The surface that the binder covered was made of two helices and the loops beside them, on an HPr family phosphocarrier protein from Propionibacteriaceae. One helix offered a mix of polar and hydrophobic side chains, while the other was rich in alanine and led into the C-terminal tail.

Target sequence: MMSRTVVVADPQGVHAMLVHELCQTADEYSSSVWILTQGNRSSLARAVELLALGIRSGTPVKVVADGIDEAEALAAVCALLEFAP

The binder was a nanobody of 126 residues, numbered here sequentially along the chain rather than by an antibody convention.

Starting design: QVQLVESGGGLVQAGDSLRLSCAASGRTDGILRVAWFRQAPGKEREFVAAINPKGGFIYYADSVRGRFTISKDNAKNTVNLRMNSLKSEDTAIYYCAAWVLGYDDSLGEFVVNEYWGQGTQVTVSS

Predicted complex (target, then binder):
Amino acid sequence: MMSRTVVVADPQGVHAMLVHELCQTADEYSSSVWILTQGNRSSLARAVELLALGIRSGTPVKVVADGIDEAEALAAVCALLEFAP
Amino acid sequence: QVQLVESGGGLVQAGDSLRLSCAASGRTDGILRVAWFRQAPGKEREFVAAINPKGGFIYYADSVRGRFTISKDNAKNTVNLRMNSLKSEDTAIYYCAAWVLGYDDSLGEFVVNEYWGQGTQVTVSS
């Protein structure tokens, strides 16, 4: 199990399109991936729950990946959260 | 390592179309995103369009939405930018960039590296 804290870079926060991209990217890995922020947790297997967190731009979030490809999954998901289009 | 080569730039008139191509070579299986940026003289570099090659997610800057189309050509392993209805404001050097997942031996961890092409000039005359 590996984790990393990143700051959400997208000016619109973790909005619906980013939620869909995060969840689809995580699904490409066999590892389980979830986000912890402000005392809340959401799995990247559950897009509606992730969107409901209302994560804003500049929010620190902890990404956790657990599985055989956890290092790759963690790096990929963290990179998406750090992109600023 | 990844190398990116842009092509397809040139001089055109307002209203014309151009197609830019970004050819990726090297260790390309870890590419998470390919994007086009542009920089006009005296201005900051600005985002144009991006594609996530595996998931097919596509993003556009508002200034190009509806006129530009980003796509991936799997047969040629290129990411293309079709630019329609070109305006003088589109005059810039266009850069291709990629974010690539890979293992960094010196850090002992997986990282995402950023690679840039050399750029291709697009000039739109009135």
């Amino acid at each position: 199990m590996m984790s990393r804290t990143v700051v959400v870079a997208d000016p619109q926060g973790v909005h619906a399109m980013l939620v869909h991209e995060l969840c689809q990217t995580a699904d490409e890995y066999s590892s389980s991936v979830w986000i912890l922020t402000q005392g809340n947790r959401s799995s990247l297997a559950r897009a509606v729950e992730l969107l409901a967190l209302g994560i804003r731009s500049g929010t620190p979030v902890k990404v956790v990946a657990d599985g055989i490809d956890e290092a790759e999954a963690l790096a990929a998901v963290c990179a998406l959260l750090e992109f600023a289009p | 390592q990844v190398q990116l080569v842009e092509s397809g730039g040139g001089l055109v008139q307002a209203g014309d179309s151009l197609r830019l191509s970004c050819a990726a070579s090297g260790r390309t299986d870890g590419i998470l995103r390919v994007a086009w940026f542009r920089q006009a003289p005296g201005k900051e570099r600005e985002f144009v369009a991006a594609i996530n090659p595996k998931g097919g997610f596509i993003y556009y800057a508002d200034s190009v939405r509806g006129r530009f189309t980003i796509s991936k050509d799997n047969a040629k392993n290129t990411v293309n930018l079709r630019m329609n209805s070109l305006k003088s404001e589109d005059t810039a050097i266009y850069y291709c960039a990629a974010w690539v997942l890979g293992y960094d031996d010196s850090l002992g961890e997986f990282v995402v590296n950023e690679y840039w092409g050399q750029g291709t000039q697009v000039t739109v005359s009135s």

All structures and all shifts in binding came from computation, and none was checked by experiment. Each variant was compared with the template, meaning the best design up to that point.

The first change was R33K, in the binder's CDR1, where arginine formed a salt bridge with target E21 and lay against target F83. Predicted affinity rose sharply, and the variant became the template. Lysine kept both interactions, and binder A35 and A50 now reached F83 as well. The slimmer side chain probably let the target's phenyl ring settle closer without sacrificing the charge pair.

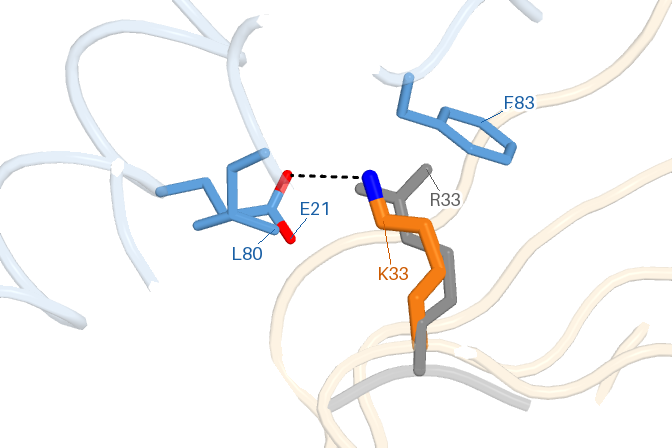
R33K with target E21, L80 and F83; in the close-ups the old side chain is gray, the new one orange and the target's residues blue. The close-ups each come from a single predicted structure, whose polar contacts are dashed; some don't hold up in repeat predictions, and the text doesn't count them.

Next door, L32G removed a leucine that rested on target A76. This was predicted to destabilize the complex severely, and leucine stayed. The variant could not be placed on the target with confidence, so its contacts were unknown. Glycine may have both uncovered a hydrophobic patch and loosened CDR1.

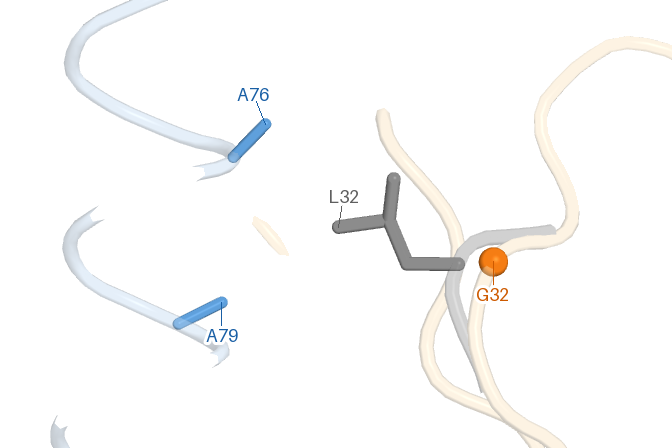
L32G, overlaid on the earlier design's pose, with target A76 and A79.

In CDR3, W99F replaced a tryptophan that leaned on target F83. The modelled interface deteriorated greatly. Phenylalanine still met F83, but binder V112 lost touch with target A75, suggesting that the larger indole also helped hold CDR3 against the alanine-rich helix.

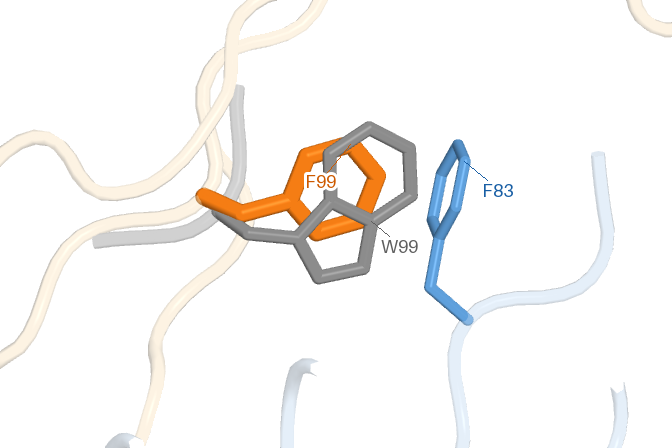
W99F beside target F83.

L101Y, also in CDR3, altered a leucine in contact with target E72. It was expected to reduce affinity by a wide margin. No reliable binding arrangement emerged. The longer, stiffer tyrosine may have been hard to accommodate, though there were no contacts to support that idea.

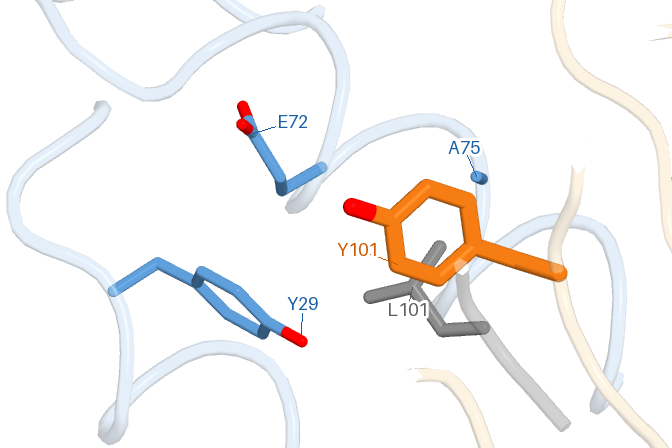
L101Y with target Y29, E72 and A75.

E114Q neutralized a CDR3 glutamate that had no persistent contact with the target. The change was predicted to boost binding and was carried forward. Glutamine made no lasting contact either, so the contacts did not explain the gain. One possibility was weaker long-range repulsion from a target surface bearing several glutamates.

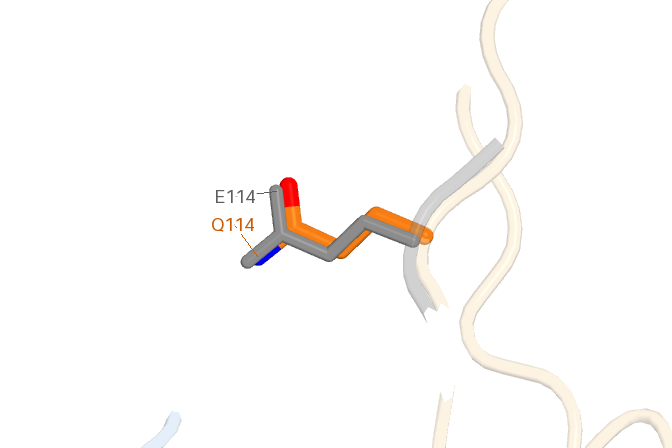
E114Q, with no target residue near enough to be drawn.

On this template, now holding K33 and Q114, L101Y again replaced the leucine lying against target E72. Predicted affinity fell steeply. As before, the position of the binder was uncertain, which suggested that the difficulty lay with tyrosine at this site, whatever the charge at position 114.

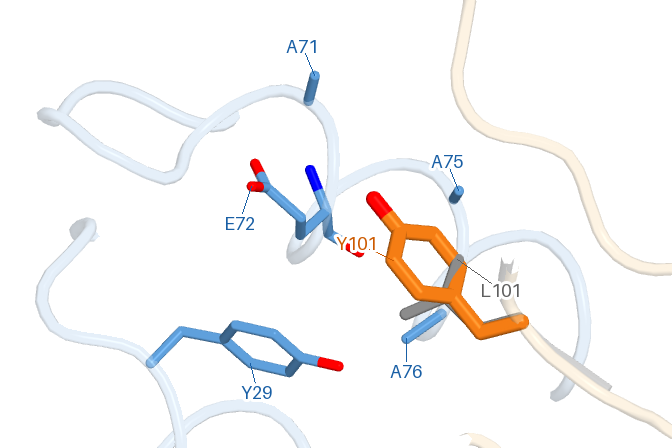
L101Y with target Y29, A71, E72, A75 and A76.

In CDR2, F57L exchanged a ring that lay across target H20, E21 and Q24 for a branched side chain. It was predicted to diminish binding substantially. Leucine retained H20 and E21 but not Q24, and binder A50 parted from target F83. Hydrophobicity alone seemed insufficient without the reach to cover this stretch of helix.

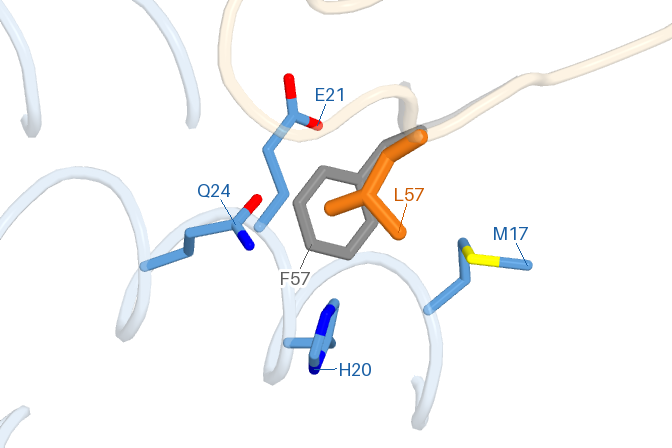
F57L with target M17, H20, E21 and Q24.

G55Y added a large side chain to CDR2 where glycine had only grazed target Q24. The modelled interface improved, and Y55 joined the template. The ring rested on Q24 and the tyrosine hydrogen-bonded to target E28, while binder K54 also came against E28. The gain probably came from extending the interface along the helix with a residue able both to cover surface and to donate a hydrogen bond.

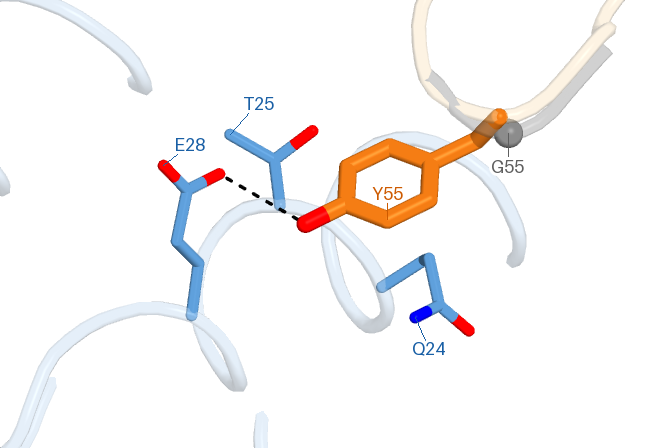
G55Y with target Q24, T25 and E28.

A50I enlarged a CDR2 alanine that touched target F83. The change was predicted to destabilize the complex strongly. Isoleucine still contacted F83, but framework residue F47 no longer did, and binder Y59 left target H15 and M17 for P85. Binder Y55 gained a hydrogen bond to the Q24 backbone and packing against E28, without rescuing the variant. The extra bulk seemed to have crowded F83 and shifted the surrounding contacts.

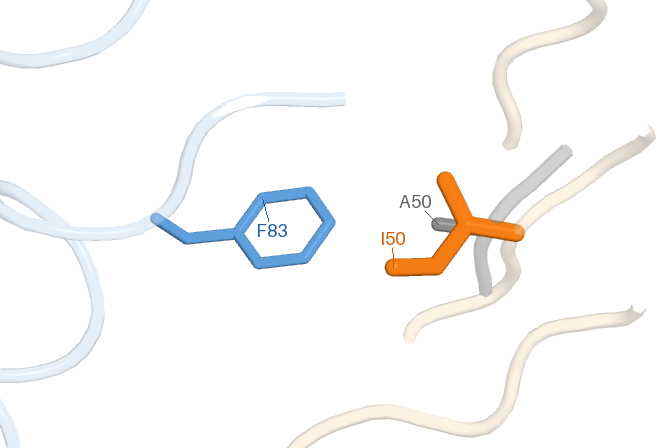
A50I beside target F83.

F57H put a smaller, polar ring in place of the phenylalanine, which in this template spanned target M17, H20, E21 and Q24. Predicted affinity fell. Histidine stayed against H20 and E21 and hydrogen-bonded to Q24, but missed M17. The new bond apparently did not make up for the lost hydrophobic contact.

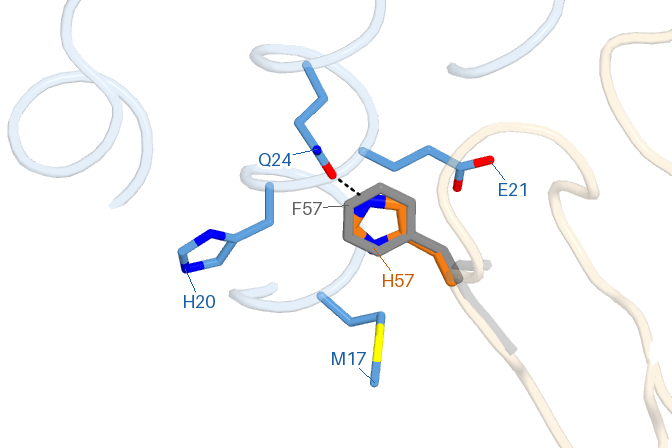
F57H with target M17, H20, E21 and Q24.

Y55W replaced the tyrosine that sat on target Q24 and hydrogen-bonded to E28. Binding was predicted to be essentially unchanged, so tyrosine remained. Tryptophan preserved both interactions and also packed against E28. Either aromatic donor seemed to suffice, with little return on the added surface.

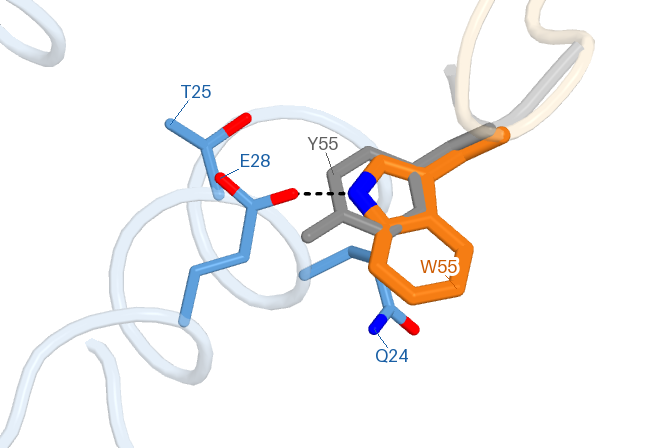
Y55W with target Q24, T25 and E28.

F57L was then made with Y55 present, again removing the ring that covered target M17, H20, E21 and Q24. It was expected to reduce affinity. Leucine held M17, H20 and E21 but once more fell short of Q24, and binder Y59 lost target H15. Binder Y55 formed a hydrogen bond to the Q24 backbone, which may have softened the loss relative to the earlier leucine variant.

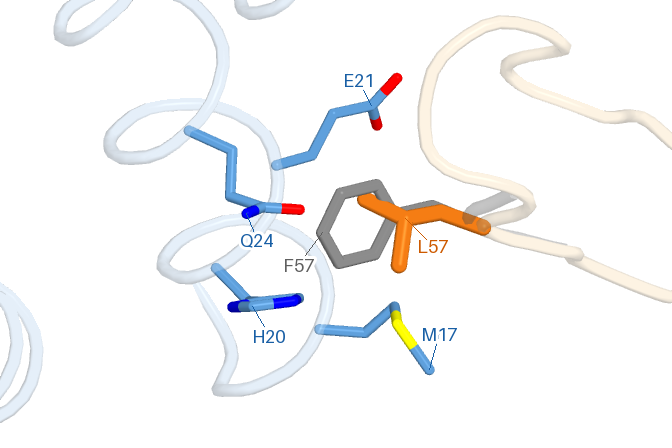
F57L in the Y55 template, with target M17, H20, E21 and Q24.

F57Q offered the same target residues, M17, H20, E21 and Q24, a flexible amide instead of the phenyl ring. Predicted affinity held about level, and the template kept phenylalanine. Glutamine lay against M17 and E21 and hydrogen-bonded to H20 and Q24, although binder V112 slipped off target A75. Unlike leucine and histidine, it engaged every partner of the original ring, suggesting that coverage mattered more here than aromatic character.

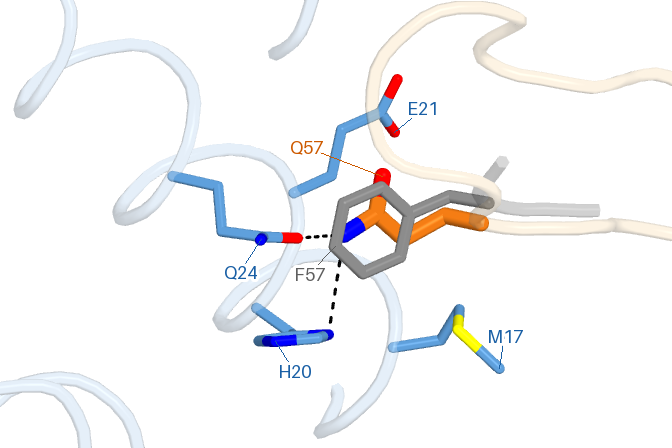
F57Q with target M17, H20, E21 and Q24.

A50D introduced a charge at the alanine adjoining target F83. The modelled interface deteriorated badly. Aspartate still touched F83, but binder Y59 gave up target H15, M17 and its hydrogen bond to E21, turning instead to Q12 and P85. Burying a carboxylate beside a phenyl ring was probably costly. Since isoleucine had displaced Y59 similarly, size was a likely problem in both variants.

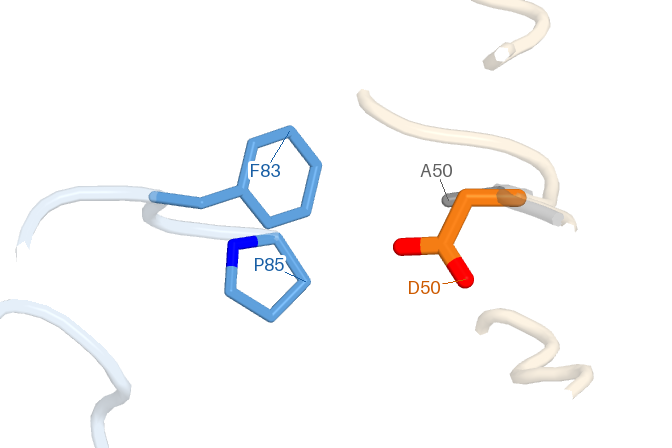
A50D with target F83 and P85.

In CDR3, F110W enlarged the ring that lay on target A71 and E72. The change was predicted to have little effect on binding and was not adopted. Tryptophan kept the same partners, and binder L101, whose contact with E72 had lapsed in the template, regained it. The site appeared to have room for a larger ring but no need of one.

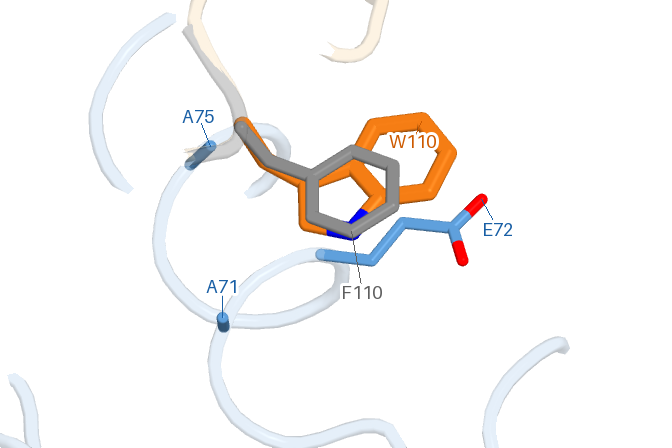
F110W with target A71, E72 and A75.

F110L placed an aliphatic side chain at that same contact with target A71 and E72. It was predicted to diminish binding. Leucine touched both residues, so the contacts alone did not account for the decline. A flat ring may simply have covered this shallow surface better.

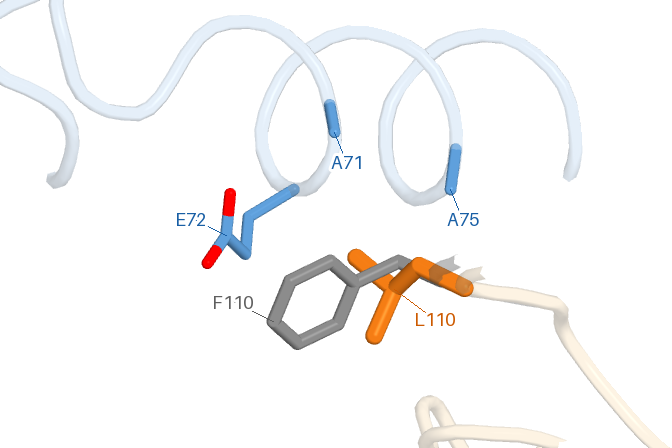
F110L with target A71, E72 and A75.

The best design overall carried R33K, G55Y and E114Q. Its predicted affinity was far higher than that of the starting design, and its interface was modelled with confidence.

Final design: QVQLVESGGGLVQAGDSLRLSCAASGRTDGILKVAWFRQAPGKEREFVAAINPKYGFIYYADSVRGRFTISKDNAKNTVNLRMNSLKSEDTAIYYCAAWVLGYDDSLGEFVVNQYWGQGTQVTVSS

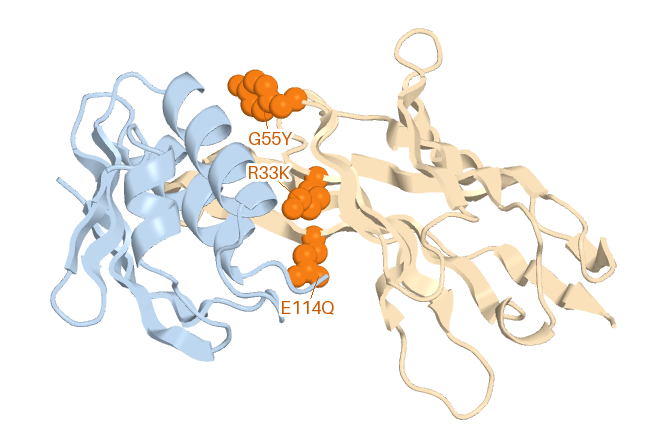
The whole final complex, with the target pale blue, the binder pale orange and the side chains that differ from the start as orange spheres.

The predictions favored a binder that fitted closely around target F83 and satisfied the glutamates of the polar helix. Around F83, this meant lysine rather than arginine at binder position 33, a large tryptophan at 99 and a small alanine at 50, with A35 and F47 completing the enclosure. Target E21 was paired with binder K33, N52 and Y59, although the last two were never varied. Position 55 did best with an aromatic hydrogen-bond donor reaching target E28, which also formed a salt bridge with binder K54. Position 57 called for a side chain spanning target M17 to Q24, either phenylalanine or glutamine.

Along the alanine-rich helix, the predictions favored leucine at binder positions 32 and 101 and an aromatic ring at 110, with the unvaried V112 covering target A75 and A79. Away from direct contact, neutral glutamine was preferred to glutamate at 114. They argued against added bulk or negative charge at 50, glycine at 32, a smaller ring at 99, tyrosine at 101, leucine at 57 or 110, and histidine at 57.